# Reading the interface between a minibinder and a ferredoxin-type protein

The target is a 4Fe-4S ferredoxin-type domain-containing protein from an unclassified Chloroflexota bacterium, or possibly one domain of it: MERRYVQCDRDKCTGCMICQFICSAAKEGSFNLERSRIHVIQTAPHSVTATACQFCRNHPCIKACPRDALRTDEATHTLKLDKARCAGCGCCIEACPFGAITLDDSTKSVIVCDLCFNQGQPRCIEACPQKALSLYVSRRQQ

The starting design is a minibinder of 94 residues: QRIFRRRYVFFYKRKVKIIFFRILRRLRSKEQREFWMKHMKATIKLFDYAEENGLDEEDAENLYQLFHQQIQRMVRRNDKHGSSEEIRKIIRRL

A model of the two together, with the target as the first chain:
């Protein structure tokens, strides 16, 4: 099955954060940078990029969860959270090498990119004024 | 209640447009103007999204406050796209 995630071209990204604004508005009904599933980060003094969950094959977030609250959805290859098991401890957040998982204080759980699976093209890609974001497809080699 | 929410969205859209037009008038190159025009259009689309989806006046105010912060950071990180001292003065007066 193909692995898909939102990829950022660092040469085009300006750090304007429009992707974060539209992601939080579409997912949460509010413009709140802390609710975005994509995150503009500074990787060097003059370098920025935008990062969302890359749906890693080695699953460091799943392995780190002491309550087994995270799993891969077989149909979409995205993460699924069992809210009944999650205690909001943040182990998955610390384990993610991309900073792609954020704490949801209101529900004592976590939020992460879902590729806008039921909404067509990811809204962050559509909104980027520099067209720095695209859907990356990684295929397994036999 | 929807009519009152749309008044706040219109108010902030106008303020955003004025800021961008003040910046655009200070730019000399076509490339610099195109860069800032693209970001103006994308920012206005966020306010259009708020209006179309019934986001309220608090959301429009939040977006406007974040716009202030983000345009300052964008100017610092993208010097080659017209980050002149005059643009910084315009942003500081906001």
């Amino acid at each position: 099955m193909e692995r898909r995630y939102v990829q950022c071209d660092r040469d085009k990204c300006t750090g304007c954060m429009i992707c974060q604004f539209i992601c939080s508005a579409a997912k949460e009904g509010s413009f709140n940078l802390e609710r975005s599933r994509i995150h503009v980060i500074q990787t060097a003094p003059h370098s920025v990029t935008a990062t969302a969950c890359q749906f890693c094959r080695n699953h460091p977030c799943i392995k780190a969860c002491p309550r087994d609250a995270l799993r891969t959805d077989e149909a979409t290859h995205t993460l699924k959270l069992d809210k009944a098991r999650c205690a909001g401890c943040g182990c998955c957040i610390e384990a993610c090498p991309f900073g792609a998982i954020t704490l949801d204080d209101s529900t004592k759980s976590v939020i992460v990119c879902d590729l806008c699976f039921n909404q067509g093209q990811p809204r962050c890609i559509e909104a980027c004024p520099q067209k720095a974001l695209s859907l990356y497809v990684s295929r397994r080699q036999q | 209640q929807r009519i009152f929410r749309r008044r706040y969205v219109f108010f902030y859209k106008r303020k955003v447009k004025i800021i961008f037009f003040r910046i655009l008038r200070r730019l000399r190159s076509k490339e610099q103007r195109e860069f800032w025009m693209k970001h103006m259009k994308a920012t206005i689309k966020l306010f259009d999204y708020a209006e179309e989806n019934g986001l309220d006046e608090e959301d429009a105010e939040n977006l406007y406050q974040l716009f202030h912060q983000q345009i300052q950071r964008m100017v610092r990180r993208n010097d080659k796209h017209g980050s002149s001292e005059e643009i910084r003065k315009i942003i500081r007066r906001l």

The target's site has a hydrophobic patch formed by I18, F21, I22, F31 and L33. Beside it lie loops carrying T14, G15, C16, P129 and Q130, which offer hydrogen-bonding groups. The binder covers this surface with helices 2 and 3 and the loop between them. Nothing here has been tested at the bench: all structures and effects on binding are a model's predictions.

## The middle of helices 2 and 3

Binder L66, in helix 3, rests against target F21 and L33; what does L66Y do? Computed binding is essentially unchanged, so the starting design stays. The tyrosine meets the same partners, which suggests that a ring fits here but adds little.

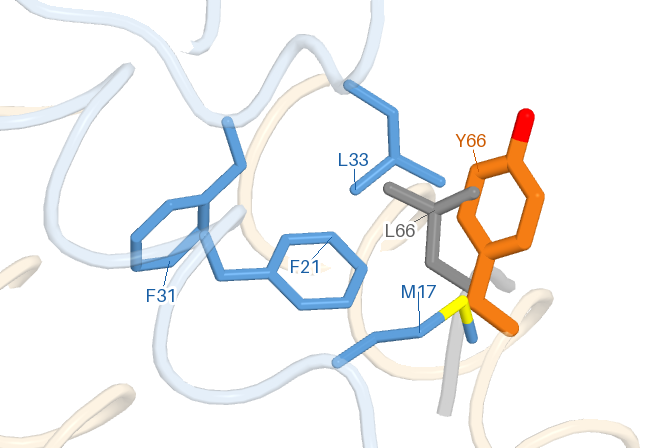
L66Y is shown near target M17, F21, F31 and L33, with the old side chain gray, the new one orange and target residues blue. Here and below, any dashes link polar atoms that lie close in one sampled model; a bond that most other predictions lack is treated as absent in the text.

What if L66Y comes with L46Y and N78T? Binder L46, in helix 2, sits among target I18, F21, I22 and F31, while N78, in helix 3, hydrogen-bonds to the backbone of target T14. Computed binding goes down sharply, and the mutant cannot be placed reliably on the target. Tyrosine may crowd position 46, though N78T could also contribute.

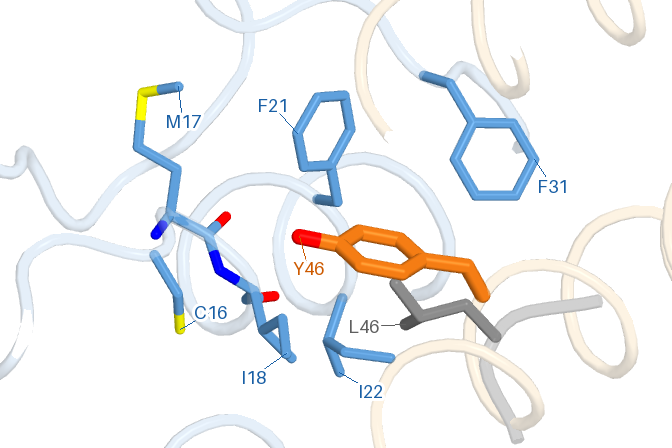
L46Y is shown among target I18, F21, I22 and F31.

How does L46K alone fare in that same hydrophobic cluster? It is expected to reduce affinity greatly, and no dependable binding mode emerges. The likely cost is taking a charged amine out of water and surrounding it with nonpolar side chains.

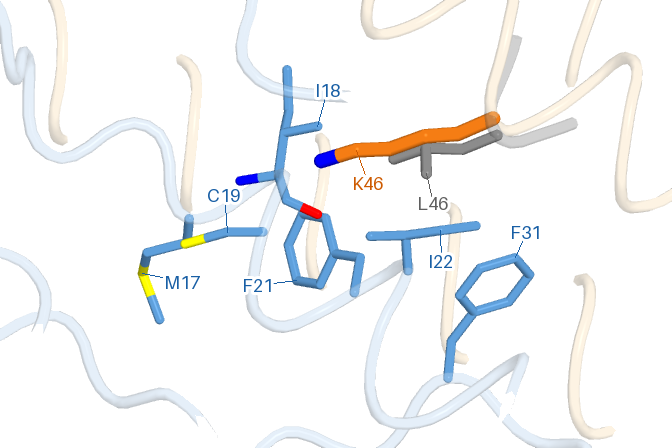
L46K, overlaid on the earlier pose, is shown with target I18, F21, I22 and F31.

Binder A42 touches target I18 and P129, binder L63 meets target F21 and F31, and binder R73 grazes target M17. What follows from A42P, L63P and R73F? Computed binding falls steeply, leaving the arrangement of the complex uncertain. Proline lacks the backbone hydrogen that a helix needs, so distortion of helices 2 and 3 is a plausible cause.

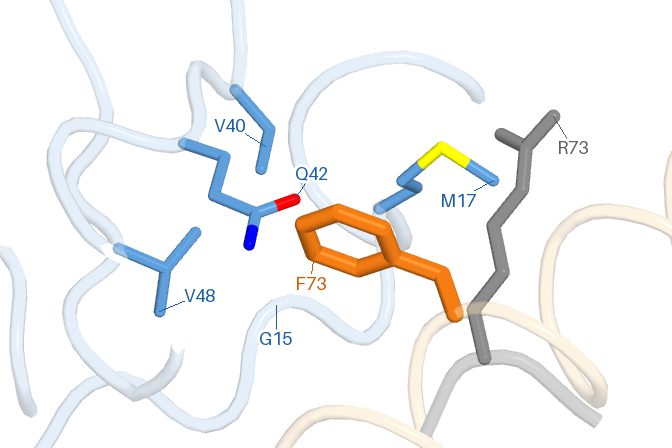
R73F is shown near target G15, M17, V40, Q42 and V48.

## Around the target's C16 and P129

Binder H39, in helix 2, hydrogen-bonds to target T14 and lies against C16, P129 and Q130. Its neighbor K38 brushes the last two, and binder Q70 touches target C16. What happens with K38H, H39S and Q70M? A large drop in affinity is predicted, with no trustworthy pose. Serine may be too short to span the loops as histidine does, but this mutant does not isolate it.

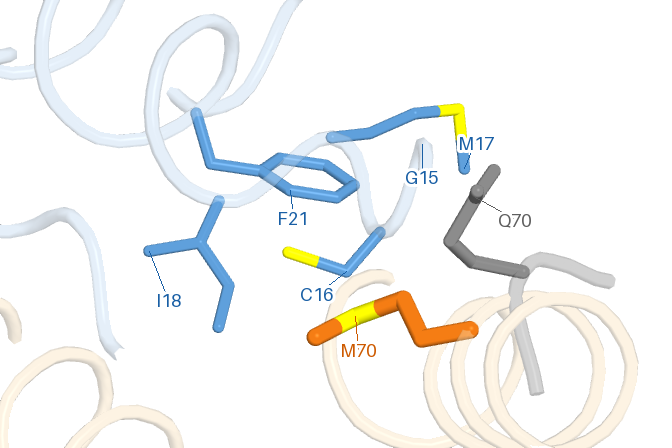
Q70M is shown near target G15, C16, M17, I18 and F21.

What about K38L and H39W at those positions, plus Y49S, where the binder's tyrosine covers target I22, A25 and A26? Computed binding again goes far down, and the model cannot settle on a complex. Tryptophan might overfill the space between the loops, while serine would give up nonpolar coverage.

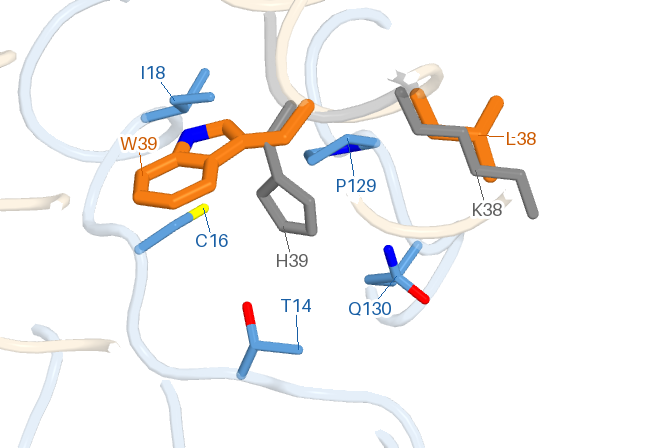
H39W and K38L are shown with target T14, C16, I18, P129 and Q130.

## Across from the target's F21

Binder L66 still lies against target F21 and L33; how does the smaller, more polar side chain of L66T compare? Computed binding goes up, and this mutant becomes the best design so far. T66 keeps target F21 and lets go of L33. Elsewhere, binder H39 gains a hydrogen bond to target Q130, and binder N78 loses its bond to target T14. Since leucine and tyrosine perform alike, bulk seems unnecessary here, and trimming it may let the helices settle more comfortably.

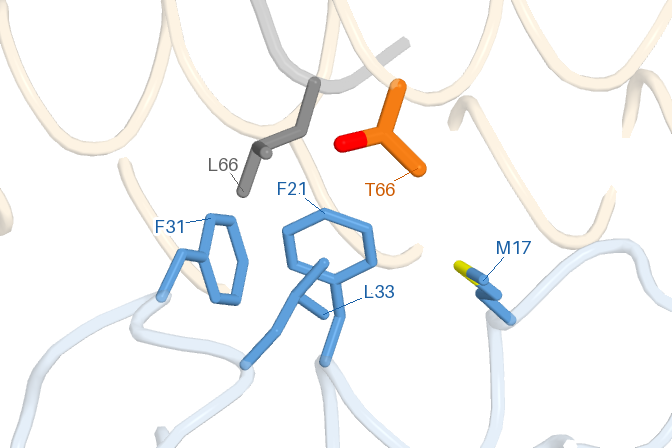
L66T is shown beside target M17, F21, F31 and L33.

With T66 in place, what do L46G, L55M and Q70A do? Binder L46 occupies the hydrophobic patch, L55 in the binder's loop lines target G29, S30 and F31, and binder Q70 here touches target M17. The set is expected to reduce affinity severely, and no convincing pose remains. Glycine would leave a cavity and loosen helix 2, though the other changes may share the blame.

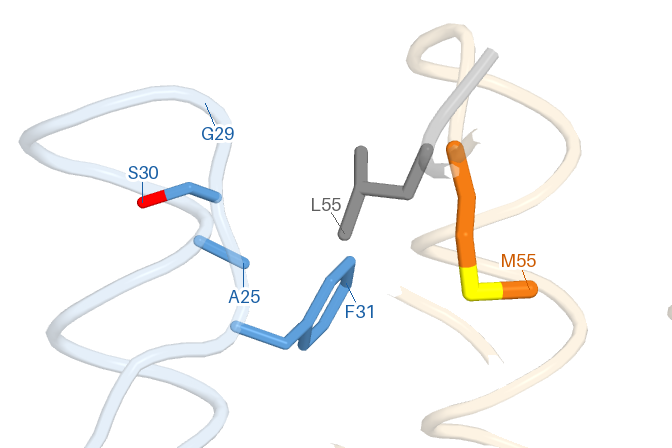
L55M is shown beside target A25, G29, S30 and F31.

Along helix 2, binder F35 touches target T14 and Q130, binder A42 meets target I18 and P129, and binder L46 fills the patch. How do F35V, A42I and L46E play out? Computed binding drops a long way, and the binder's position becomes unclear. Burying glutamate probably carries a penalty like that of lysine, and isoleucine may not fit where alanine does.

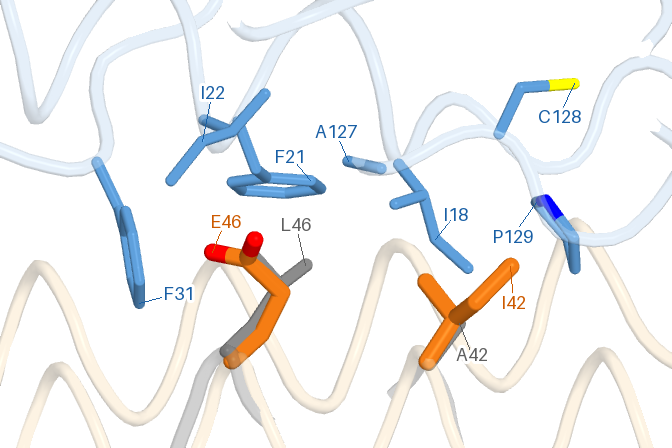
L46E and A42I, overlaid on the earlier pose, are shown with target I18, F21, I22, F31 and P129.

## The patch and its flanking loops

What comes of F35L, N62Q and N78A? Binder F35 leans on target T14 and Q130, while in helix 3 N62 only skims target F21 and F31, and binder N78 skims target T14. Computed binding goes down. L35 keeps the same partners, Q62 stays marginal, A78 makes no lasting contact, and binder R77 parts from target V48. This end of helix 3 may be held more loosely.

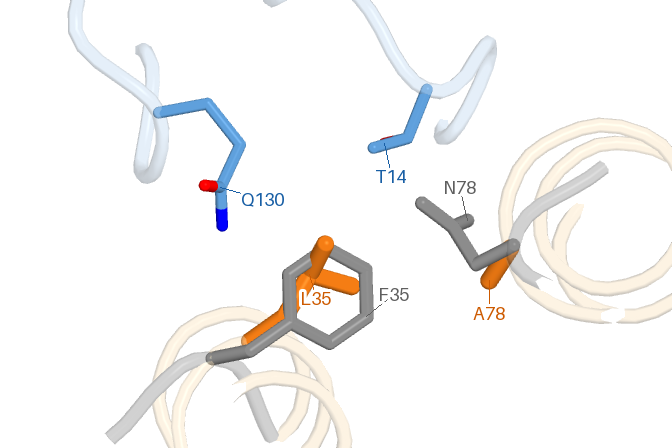
F35L and N78A are shown with target T14 and Q130.

Suppose instead that F35V and N62L accompany L55F, at the loop position lining target G29, S30 and F31: what then? The combination is expected to enhance affinity, and all three changes are carried forward. Binder F55 keeps those partners and also reaches target A25. Binder V35 leaves target T14 but hydrogen-bonds through its own backbone to target Q130, while binder L62 lightly touches target F31 and N32. Binder H39 gains target I18 and loses its bond to Q130. Broader coverage by the new ring may help, but no change can be credited alone.

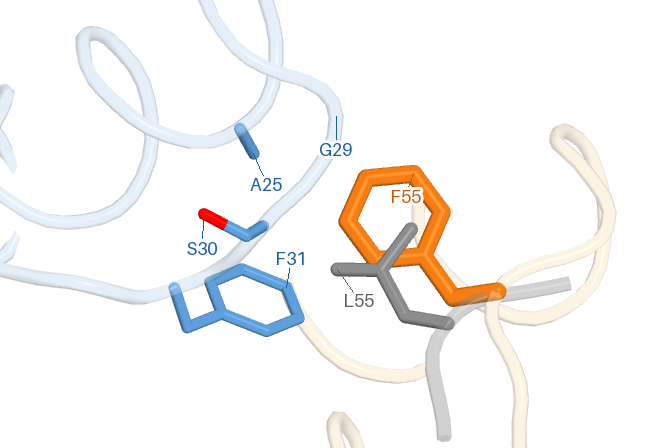
L55F is shown against target A25, G29, S30 and F31.

Binder Q70, in helix 3, now rests on target C16 and M17, whereas binder F4, in a loop, and I23, in helix 1, have no steady partner on the target. What is the effect of F4H, I23V and Q70R? Computed binding goes up, making this the best design so far. The pose shifts, and R70 lies along target G15 and C16, hydrogen-bonding to the backbone of T14 and G15. Arginine's long reach and donor groups suit exposed carbonyls, so it is a plausible contributor. H4 and V23 remain out of contact but could act through the fold.

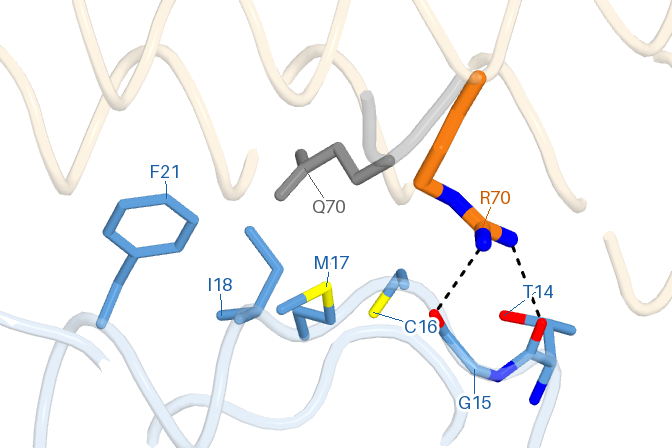
Q70R is shown with target T14, G15, C16 and M17.

What if hydrophobic residues are exchanged for others, as in L46I, Y49M and L94V? Binder L46 sits in its usual cluster, binder Y49 covers target I22 and A25, and the binder's terminal L94 grazes target T14. Predicted affinity is greatly reduced, and no reliable complex forms in the model. Isoleucine branches closer to the backbone than leucine, so shape may matter at position 46, although losing the ring at 49 could matter as much.

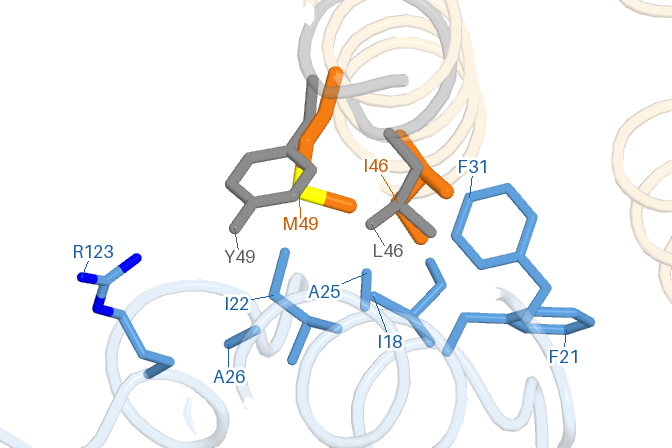
L46I and Y49M are shown with target I18, F21, I22, A25 and F31.

## The rim and the binder's scaffold

Binder K38, in helix 2, now leans on target P129; what does K38R bring? Computed binding goes down. R38 adds hydrogen bonds to target Q130 and the backbone of P129, but the pose shifts, breaking the bonds from binder V35 to target Q130 and from binder R70 to target T14. The new bonds apparently do not repay what is displaced.

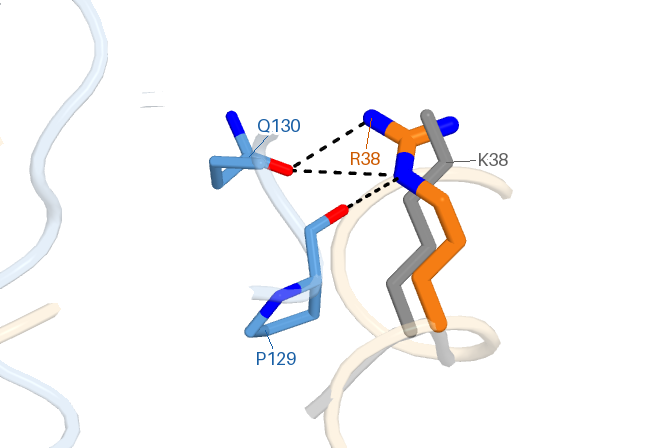
K38R is shown beside target P129 and Q130.

Binder N78, in helix 3, no longer has a steady contact with the target, so does N78F matter? It is expected to reduce affinity. F78 finds no partner either, yet the pose shifts and binder V35, K38 and H39 each lose an interaction, although H39 picks up others. The effect seems indirect.

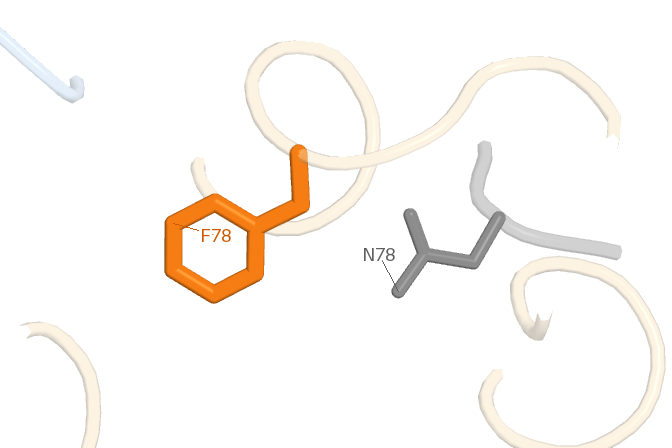
N78F is shown with the old binder overlaid on the new pose and no target residue close enough to draw.

What happens when K38R, next to target P129, is combined with Y64F and N78F, both at helix 3 positions out of contact with the target? Computed binding declines. Neither phenylalanine engages the target, and R38 makes the same trade of hydrogen bonds as it does alone, which may explain the similar result.

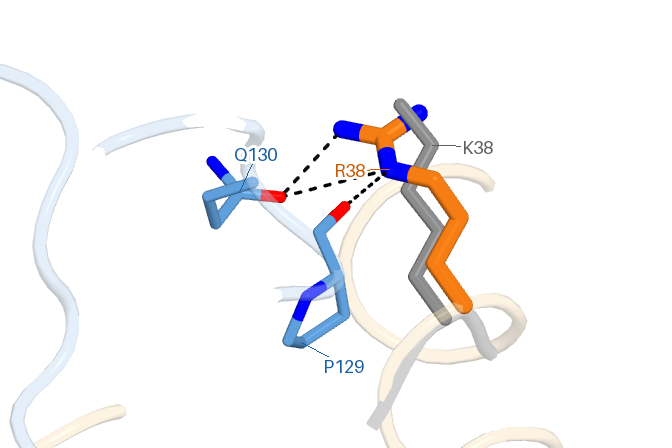
K38R in this combined mutant is shown with target P129 and Q130.

And if K38R and N78F are joined by R25E, a charge reversal at a helix 1 position with no steady target contact? Lower affinity is again predicted. Binder E25 and F78 stay off the target, and the same bonds are gained and lost, suggesting that the new charge does not offset the rearrangement.

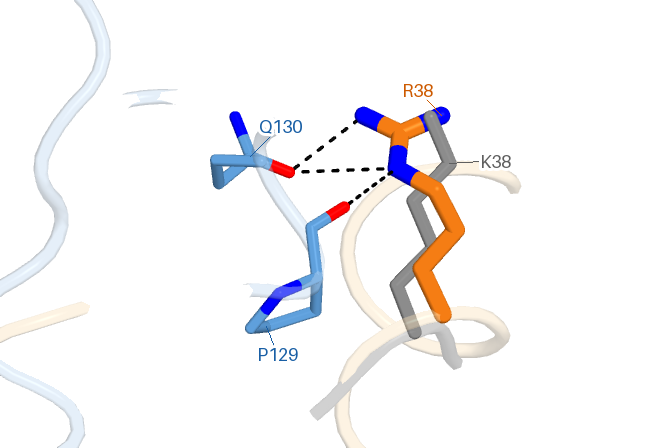
K38R in the mutant carrying R25E is shown with target P129 and Q130.

Binder V16, also in helix 1, makes no lasting contact with the target; what does V16M do? Computed binding goes down. M16 remains out of contact, but binder R70 loses its hydrogen bonds to the backbone of target T14 and G15. The contacts do not explain how the effect travels there.

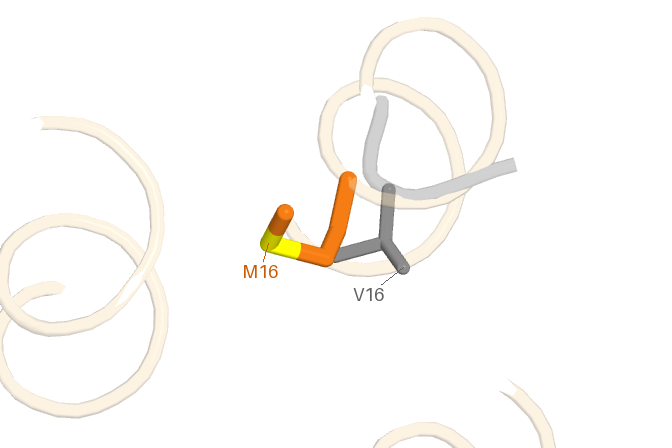
V16M is shown with no target residue near enough to draw.

## The whole interface

The best design overall carries F4H, I23V, F35V, L55F, N62L, L66T and Q70R. Its computed binding is far above that of the start, and its interface is predicted with confidence.

Its sequence is: QRIHRRRYVFFYKRKVKIIFFRVLRRLRSKEQREVWMKHMKATIKLFDYAEENGFDEEDAELLYQTFHQRIQRMVRRNDKHGSSEEIRKIIRRL

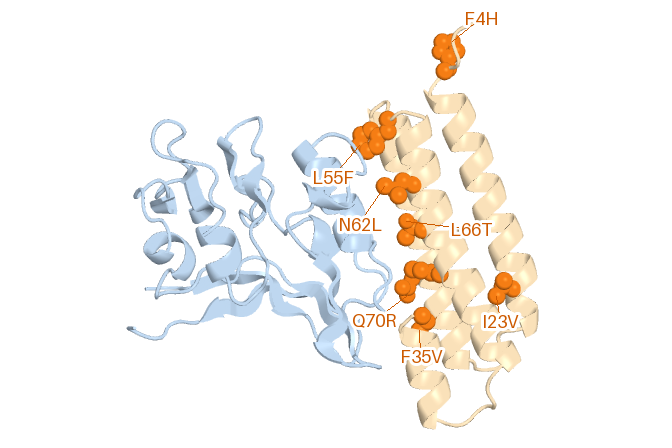
The final complex is shown with the target pale blue, the binder pale orange and side chains that differ from the start as orange spheres.

The predictions favor a closely fitted hydrophobic center, with binder L46 among target I18, F21, I22 and F31. Every mutant that replaces this leucine fares far worse, although only lysine is tested alone. Around it, the binder has a small A42, aromatic Y49 and F55, and aliphatic L62 and L63. At position 66, threonine is preferred to leucine or tyrosine.

At the edges, the favored design hydrogen-bonds to the target's loops: binder R70 to the backbone of target T14 and G15, binder D59 to that of target F31, and binder R93 to that of target R10 and H46. The backbone of binder V35 holds target Q130, binder H39 rests on target C16 and I18, and lysine is preferred to arginine at binder position 38.

The predictions argue against charge in the hydrophobic center and, less directly, against prolines in the contact helices or replacing H39 and Y49. They also discourage the larger side chains of V16M and N78F, which lower computed binding without any steady contact with the target.